# Nanobody variants against a gammaproteobacterial sulfurtransferase

Target sulfurtransferase: MQTINRQELEAMNGRENRDFVLINVLPREDFRREHIRTSINIPKACEDFAEQVERVAGSKERNVVLYCANFDCPLSTEAAHKLDEAGFRHVYDYEGGTADWLQNHH

Starting nanobody (both chains numbered sequentially): EVQLVESGGGLVQPGGSLTLSCAASGFTVSTARMAWYRQAPGKKRELVAGVTRSNFTAYMDSVKGRFTISRDNAKNSVYLQMNSLRAEDTAVYYCAAFLTPRRRKARWYWGQGTLVTVSS

Folding the sequences together gives this model.
Amino acid sequence: MQTINRQELEAMNGRENRDFVLINVLPREDFRREHIRTSINIPKACEDFAEQVERVAGSKERNVVLYCANFDCPLSTEAAHKLDEAGFRHVYDYEGGTADWLQNHH
Amino acid sequence: EVQLVESGGGLVQPGGSLTLSCAASGFTVSTARMAWYRQAPGKKRELVAGVTRSNFTAYMDSVKGRFTISRDNAKNSVYLQMNSLRAEDTAVYYCAAFLTPRRRKARWYWGQGTLVTVSS
């Protein structure tokens, strides 16, 4: 997997042909409280996590960006490792998470 | 084997400065999320400053503008420059690394800590 910062994610969002999925890996309650509006919730804790991500992305070749709550949150990195092990080709970990994004988009 | 060794703690007057150092071994600091945490007596350990593998930095609100985290890949080390120190900065400071050991879960690794005392 690779890492991605806020500016790089902003650039991906601005492209005319948006060819990626943005996934929040937190439990549904945390996602409902706050999240990046363009993201889809697939909790890392679910047993079929990689299968759900593949269904949403349409293939393992699509760009997948993962994030969770903040700098302290390990879940996006753990989820990225799961997707790497499952053969996903383009996995990005947005380490700043919801906290970084919302601080800079309000 | 992953090791983190902090140094540079000590006694300093309010308004003073200190530089904390963290020497890492068993991994390359550029491949890890690196951080400084602190714990004052009777308090929970809290994130002070961190730097990601993509060089994004995060600071707790009370230290923004006074503390700077930096990484020296050549020396495999991480630093915390602390300026304008206050009594409330008194704590044990821990270097921490978030990384994945081969064939294991990603987890935080911790140093032994270095004491910073800010007192007249």

All structures and substitution effects were computational predictions, not measurements.

## Variant 1

The binder received aspartate in place of Val51, tryptophan in place of Ser54 and alanine in place of Phe56, all in CDR2. On the target, Val51 had grazed Phe71, Ser54 had brushed Thr3–Asn5 and Glu95, and Phe56 had rested against Gly96 and Asp100.

Predicted affinity decreased sharply from the starting design. No reliable pose emerged; the new charge or the bulky tryptophan may have fitted poorly.

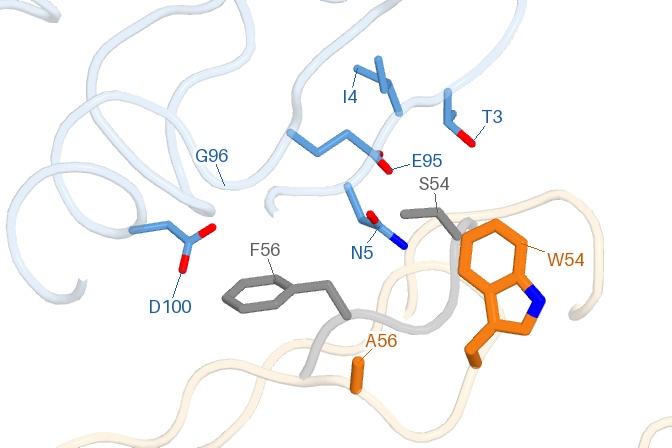
Trp54 and Ala56 overlaid on the earlier pose near target Asn5, Glu95 and Asp100, with old side chains gray, new ones orange and target residues blue. In every panel, a dashed line is a polar contact in that particular model; a bond that most other predictions lack is treated as absent in the text.

## Variant 2

This variant had tyrosine in place of Thr52, leucine in place of Ala58 and, in CDR3, leucine in place of Phe98. Thr52 had contacted target Phe71 and Glu95, Ala58 target Phe71, and Phe98 target Pro74 and Thr77.

The calculation strongly disfavored it relative to the start. The complex was too uncertain to implicate any single substitution.

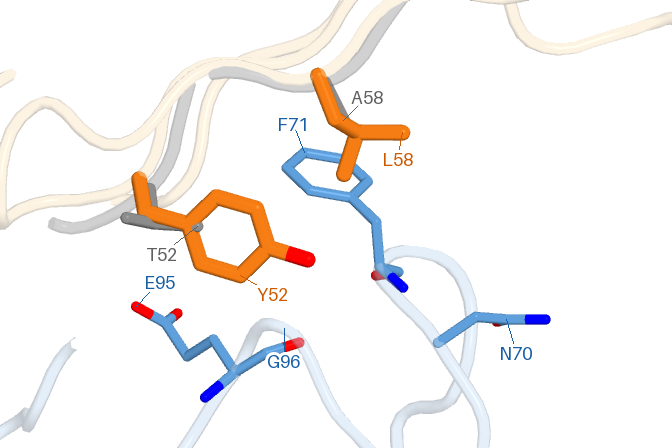
Tyr52 and Leu58 overlaid on the earlier pose near target Phe71 and Glu95.

## Variant 3

CDR2 took isoleucine in place of Thr52, threonine in place of Ser54 and serine in place of Ala58. Thr52 and Ala58 had both met target Phe71, while Ser54 had made only glancing contacts.

Binding was predicted to be far worse than at the start. No dependable pose resulted, perhaps because packing around target Phe71 was disturbed.

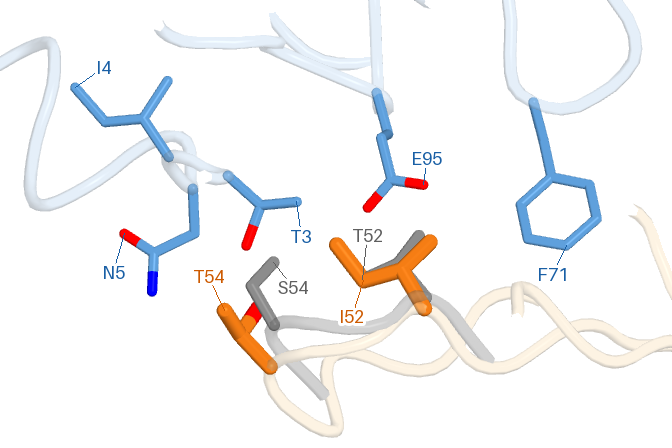
Ile52 and Thr54 overlaid on the earlier pose near target Asn5, Phe71 and Glu95.

## Variant 4

The substitutions were tyrosine in place of Thr52, which had touched target Phe71 and Glu95, and glycine in place of Phe56, which had touched target Gly96 and Asp100.

Predicted affinity increased greatly, making this the running best. Tyr52 spanned target Phe71, Glu95 and Gly96, while Gly56 made no lasting contact. Binder Ser54 and Ala106 gained backbone hydrogen bonds to target Glu95 and Glu78, respectively, and binder Arg103 reached target His81. Since variant 2 also carried Tyr52, context mattered: removing Phe56 may have made room for the new ring.

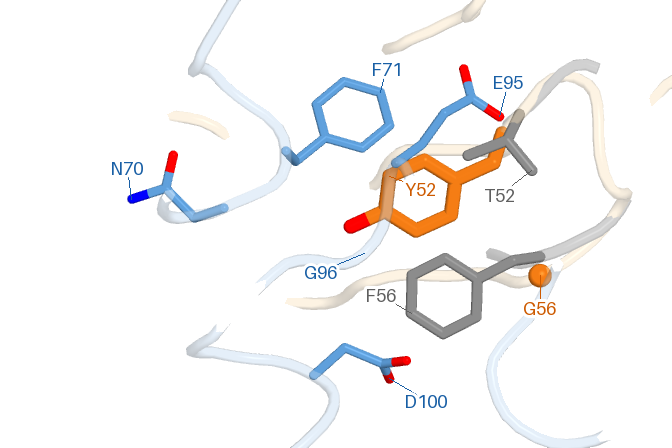
Tyr52 and Gly56 with target Phe71, Glu95, Gly96 and Asp100.

## Variant 5

Next came tyrosine in place of Arg53 and glycine in place of Ser54. Arg53 had formed salt bridges with target Asp93 and Glu95, and both old residues had backbone hydrogen bonds to that glutamate.

The pair was heavily disfavored by the calculation. No trustworthy pose remained, plausibly because the acidic patch had lost a positive partner.

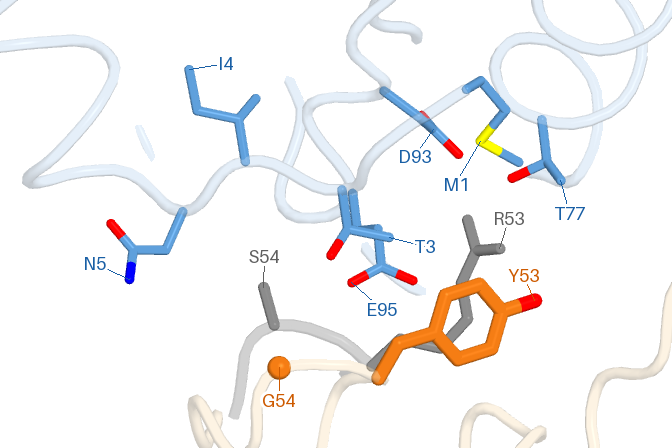
Tyr53 and Gly54 with target Thr3, Asp93 and Glu95.

## Variant 6

This variant carried asparagine in place of Gly56, leucine in place of Thr100 and aspartate in place of Arg107. Only Thr100, in CDR3, had steadily engaged the target, hydrogen-bonding to its His81.

Predicted affinity decreased. Leu100 lay against target Thr77 and His81 without that bond, Asn56 only skimmed the target, and Asp107 stayed clear. Binder Arg103 lost target His81. These changes did not single out a cause.

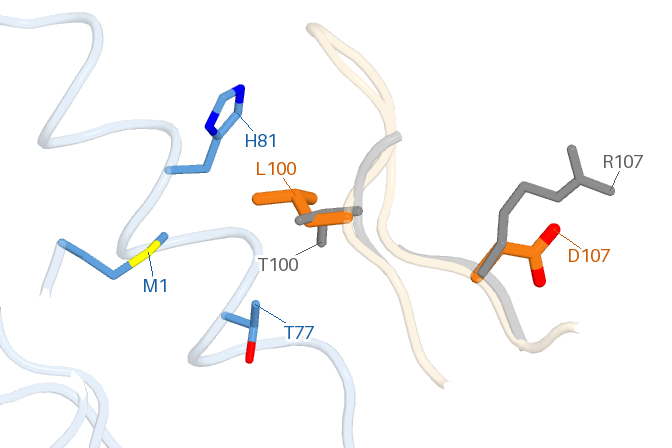
Leu100 and Asp107 with target Thr77 and His81.

## Variant 7

The binder took isoleucine in place of Ala58, leucine in place of Thr100 and glycine in place of Arg104. The old residues had touched target Phe71, His81 and, faintly, Glu78, respectively.

It was predicted to bind better and became the running best. Ile58 and Leu100 kept those partners, although the hydrogen bond and binder Arg103's contact with target His81 disappeared again. The larger isoleucine may have covered target Phe71 more fully, but its effect was not isolated.

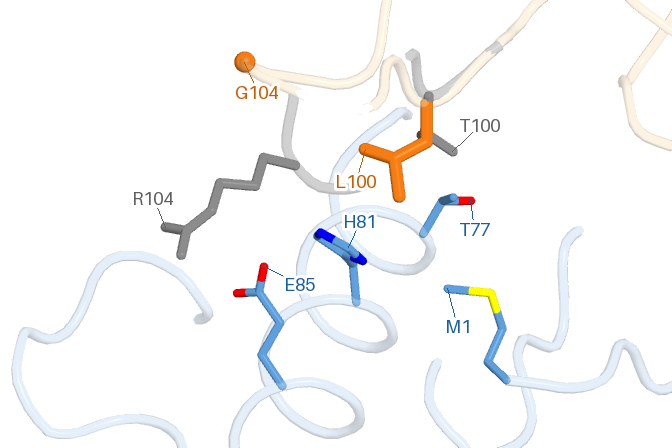
Leu100 and Gly104 with target Thr77, His81 and Glu85.

## Variant 8

Glutamate in place of Arg53 was combined with glycine in place of Ser54 and valine in place of Phe98. Arg53 and Ser54 had both bonded to target Glu95; Phe98 had covered target Pro74 and Thr77.

A large decrease in predicted affinity followed. Glu53 sat near the like-charged target Glu95, Gly54 lost the backbone bond, Val98 disengaged and other CDR3 contacts shifted. Repulsion where salt bridges had been probably contributed.

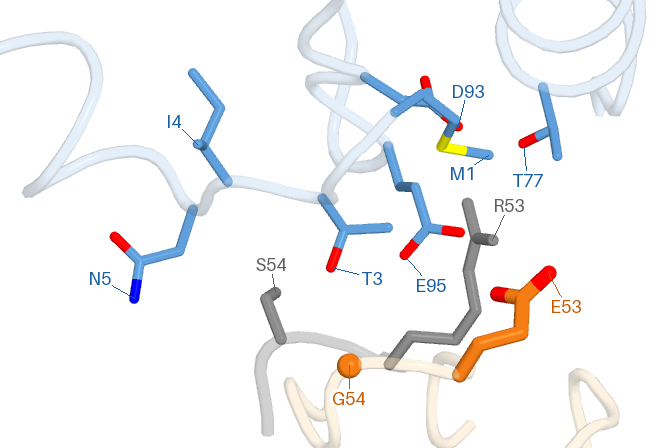
Glu53 and Gly54 with target Thr3, Asp93 and Glu95.

## Variant 9

This variant had asparagine in place of Arg53, proline in place of Leu100 and tyrosine in place of Trp108. Their respective target partners had included the Asp93/Glu95 pair, His81 and Phe71.

It was predicted to bind much worse. Asn53 hydrogen-bonded to target Glu95 without salt bridges, Pro100 lost contact, and Tyr108 merely grazed target Asp72. New contacts from binder Ser54 and Pro101 apparently could not offset the lost charge and packing.

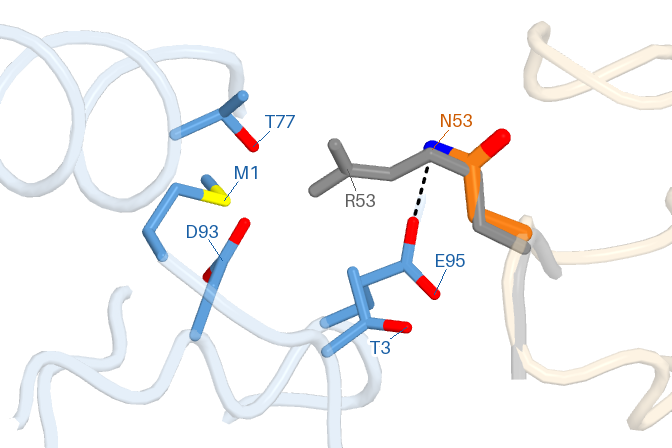
Asn53 with target Thr3, Asp93 and Glu95.

## Variant 10

The substitutions were proline in place of Ile58, valine in place of Leu99 and aspartate in place of Arg107. Only Ile58 had a consistent target partner, Phe71.

The calculation disfavored the combination. Pro58 kept that partner and the others still had none, so contacts offered no explanation. Proline may have strained the backbone, or the charge reversal at 107, shared with variant 6, may have been costly.

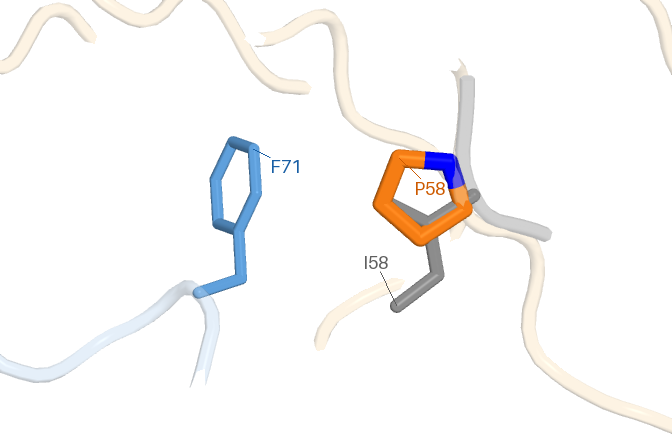
Pro58 with target Phe71.

## Variant 11

The binder received threonine in place of Ser54, leucine in place of Phe98 and serine in place of Arg102. Ser54 had hydrogen-bonded to target Glu95, Phe98 had met target Pro74 and Thr77, and Arg102 had no regular partner.

Predicted affinity increased, and all three entered the running best. Thr54 traded the bond for packing along target Thr3, Ile4 and Asn5, possibly helped by its extra methyl group. Leu98 retained target Pro74, Ser102 stayed free, and binder Trp108 gained target Asp72.

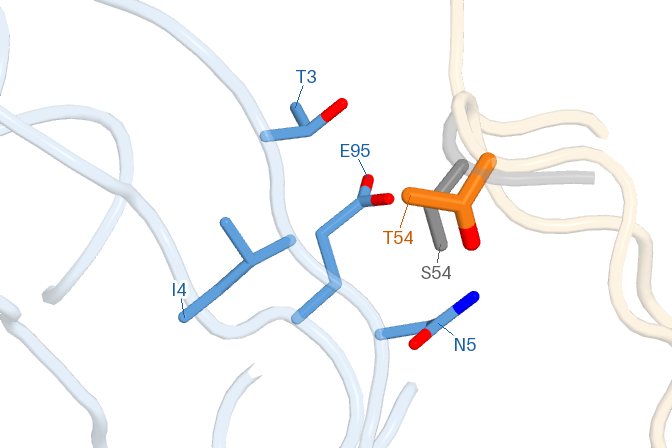
Thr54 with target Thr3, Ile4, Asn5 and Glu95.

## Variant 12

Valine in place of Met34, in CDR1, accompanied histidine in place of Arg53. Met34 had grazed target Phe71; Arg53 had paired with target Asp93 and Glu95.

Binding was predicted to be worse. Val34 remained marginal, and His53 kept the backbone hydrogen bond but neither salt bridge. The shorter, mostly neutral histidine was the likelier cause, even though binder Thr54 gained a backbone bond to target Glu95.

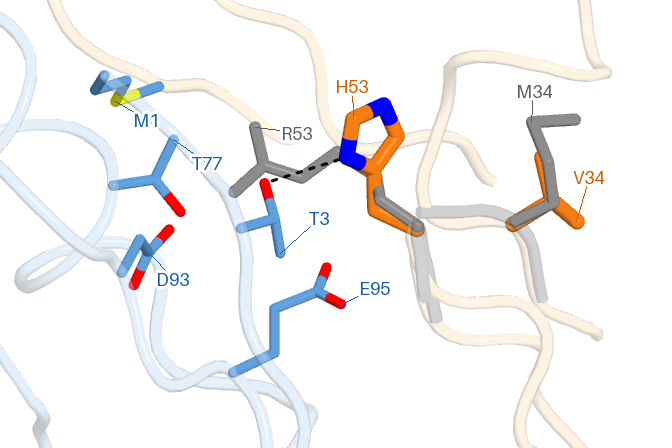
His53 and Val34 with target Thr3, Asp93 and Glu95.

## Variant 13

This variant carried asparagine in place of Gly56, serine in place of Pro101 and serine in place of Lys105. Only Lys105 had made steady contact, against target Glu78.

The calculation favored it, and it became the running best. Asn56 hydrogen-bonded to target Asn5, Ser101 stayed clear, and Ser105 brushed target Glu78. Binder Arg53 gained a hydrogen bond to target Thr77, and binder Ala106 a backbone bond to target Glu78. These polar links together may explain the gain.

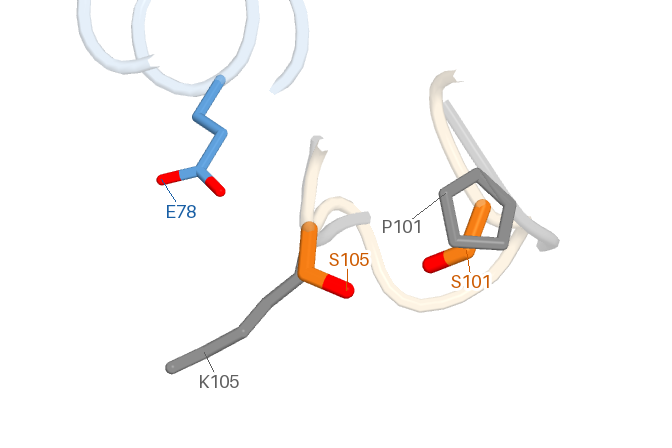
Ser105 and Ser101 with target Glu78.

## Variant 14

Next came tryptophan in place of Tyr52, arginine in place of Asn56 and glutamine in place of Gly104. On the target, Tyr52 had spanned Phe71, Glu95 and Gly96, Asn56 had bonded to Asn5, and Gly104 had skimmed Glu78 and His81.

Predicted affinity decreased steeply. The binder could not be placed reliably; with all three residues enlarged, crowding was a possible cause.

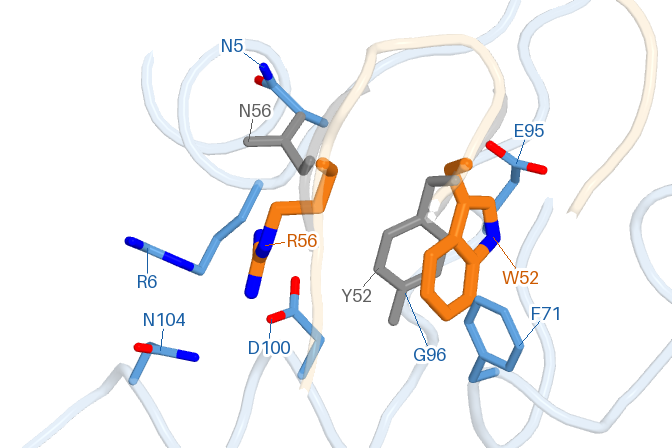
Trp52 and Arg56 overlaid on the earlier pose near target Asn5, Phe71 and Glu95.

## Variant 15

CDR3 took tyrosine in place of Leu98, threonine in place of Gly104 and methionine in place of Trp108. Leu98 had touched target Pro74, Gly104 had been peripheral, and Trp108 had contacted target Phe71 and Asp72, hydrogen-bonding to the latter's backbone.

The calculation strongly disfavored this set. Tyr98 kept target Pro74 and Thr104 reached target Lys82, but Met108 disengaged. Losing tryptophan's broad ring and hydrogen-bond donor probably contributed.

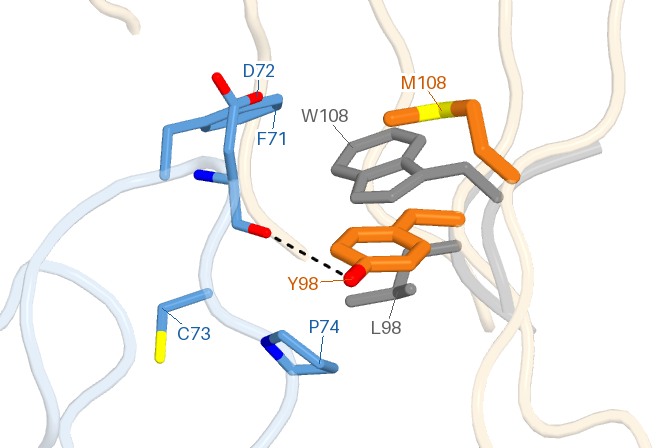
Tyr98 and Met108 with target Phe71, Asp72 and Pro74.

## Variant 16

The substitutions were phenylalanine in place of Tyr52, phenylalanine in place of Arg53 and threonine in place of Ser105. On the target, Tyr52 had covered Phe71, Glu95 and Gly96, Arg53 had bonded to Thr77, Asp93 and Glu95, and Ser105 had brushed Glu78.

The variant was predicted to bind far worse. Phe52 and Thr105 preserved their contacts, but Phe53 lost arginine's side-chain bonds, the likeliest cause. Binder Arg33 also lost target Thr77, and binder Thr54 and Asn56 lost target Asn5.

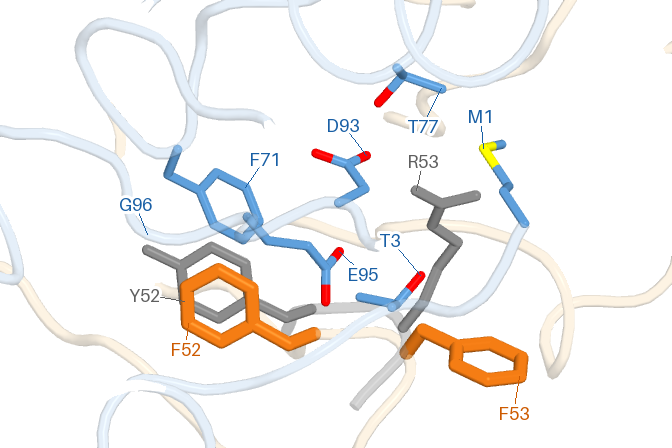
Phe52 and Phe53 with target Phe71, Asp93 and Glu95.

## Variant 17

The binder received phenylalanine in place of Gly50, in CDR2, and arginine in place of Ser105. The old residues had lightly touched target Phe71 and Glu78, respectively.

Predicted affinity decreased greatly. No credible pose emerged; a ring at position 50 may have taken space needed by target Phe71.

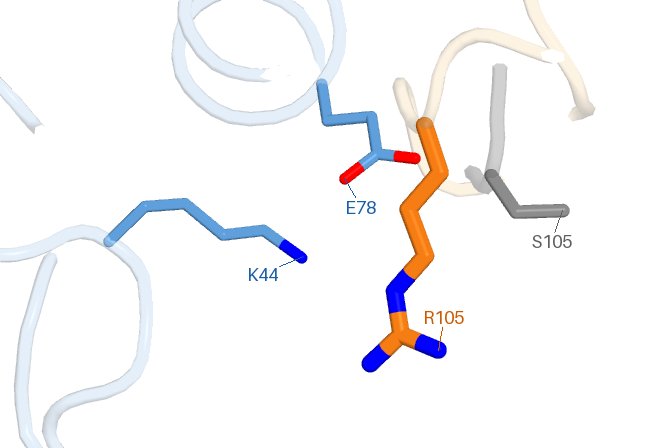
Arg105 overlaid on the earlier pose near target Lys44 and Glu78.

## What the predictions favored

The best design was variant 13, predicted to bind far better than the start: EVQLVESGGGLVQPGGSLTLSCAASGFTVSTARMAWYRQAPGKKRELVAGVYRTNNTIYMDSVKGRFTISRDNAKNSVYLQMNSLRAEDTAVYYCAALLLSSRGSARWYWGQGTLVTVSS

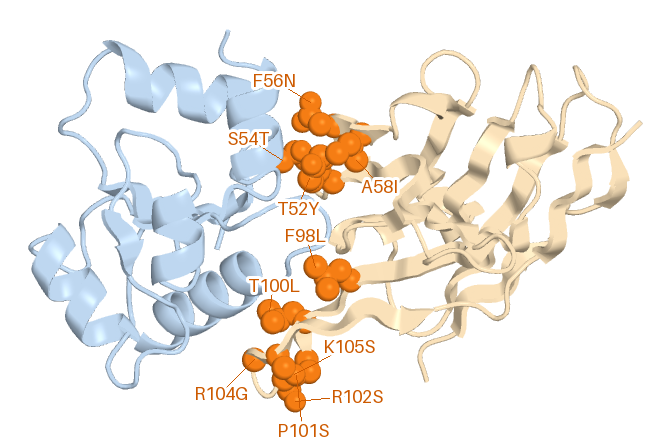
The final complex, with the target pale blue, the binder pale orange and side chains that differ from the start as orange spheres.

The predictions favored a largely hydrophobic cradle for target Phe71, formed by binder Ala35, Leu47, Tyr52, Ile58 and Trp108, alongside positive charge facing the target's acidic patch. Binder Arg33 paired with target Glu95, and binder Arg53 with both Asp93 and Glu95 there. Every variant replacing Arg53 was disfavored, though each carried other substitutions.

Around this core, the favored design used small polar side chains, Thr54 and Asn56, against the target's N-terminus, and leucines at 98 and 100 against target Pro74 and His81. Binder Tyr37 and Trp108 hydrogen-bonded to target Asp72, and binder Ala106 made a backbone bond to target Glu78.

The calculations argued against removing the charge at binder position 53 or the tryptophan at 108, and more tentatively against phenylalanine at 50, tryptophan at 52 and aspartate at 107. These preferences came from combinations, and several retained residues also appeared in disfavored variants, so each is best judged alongside its neighbors.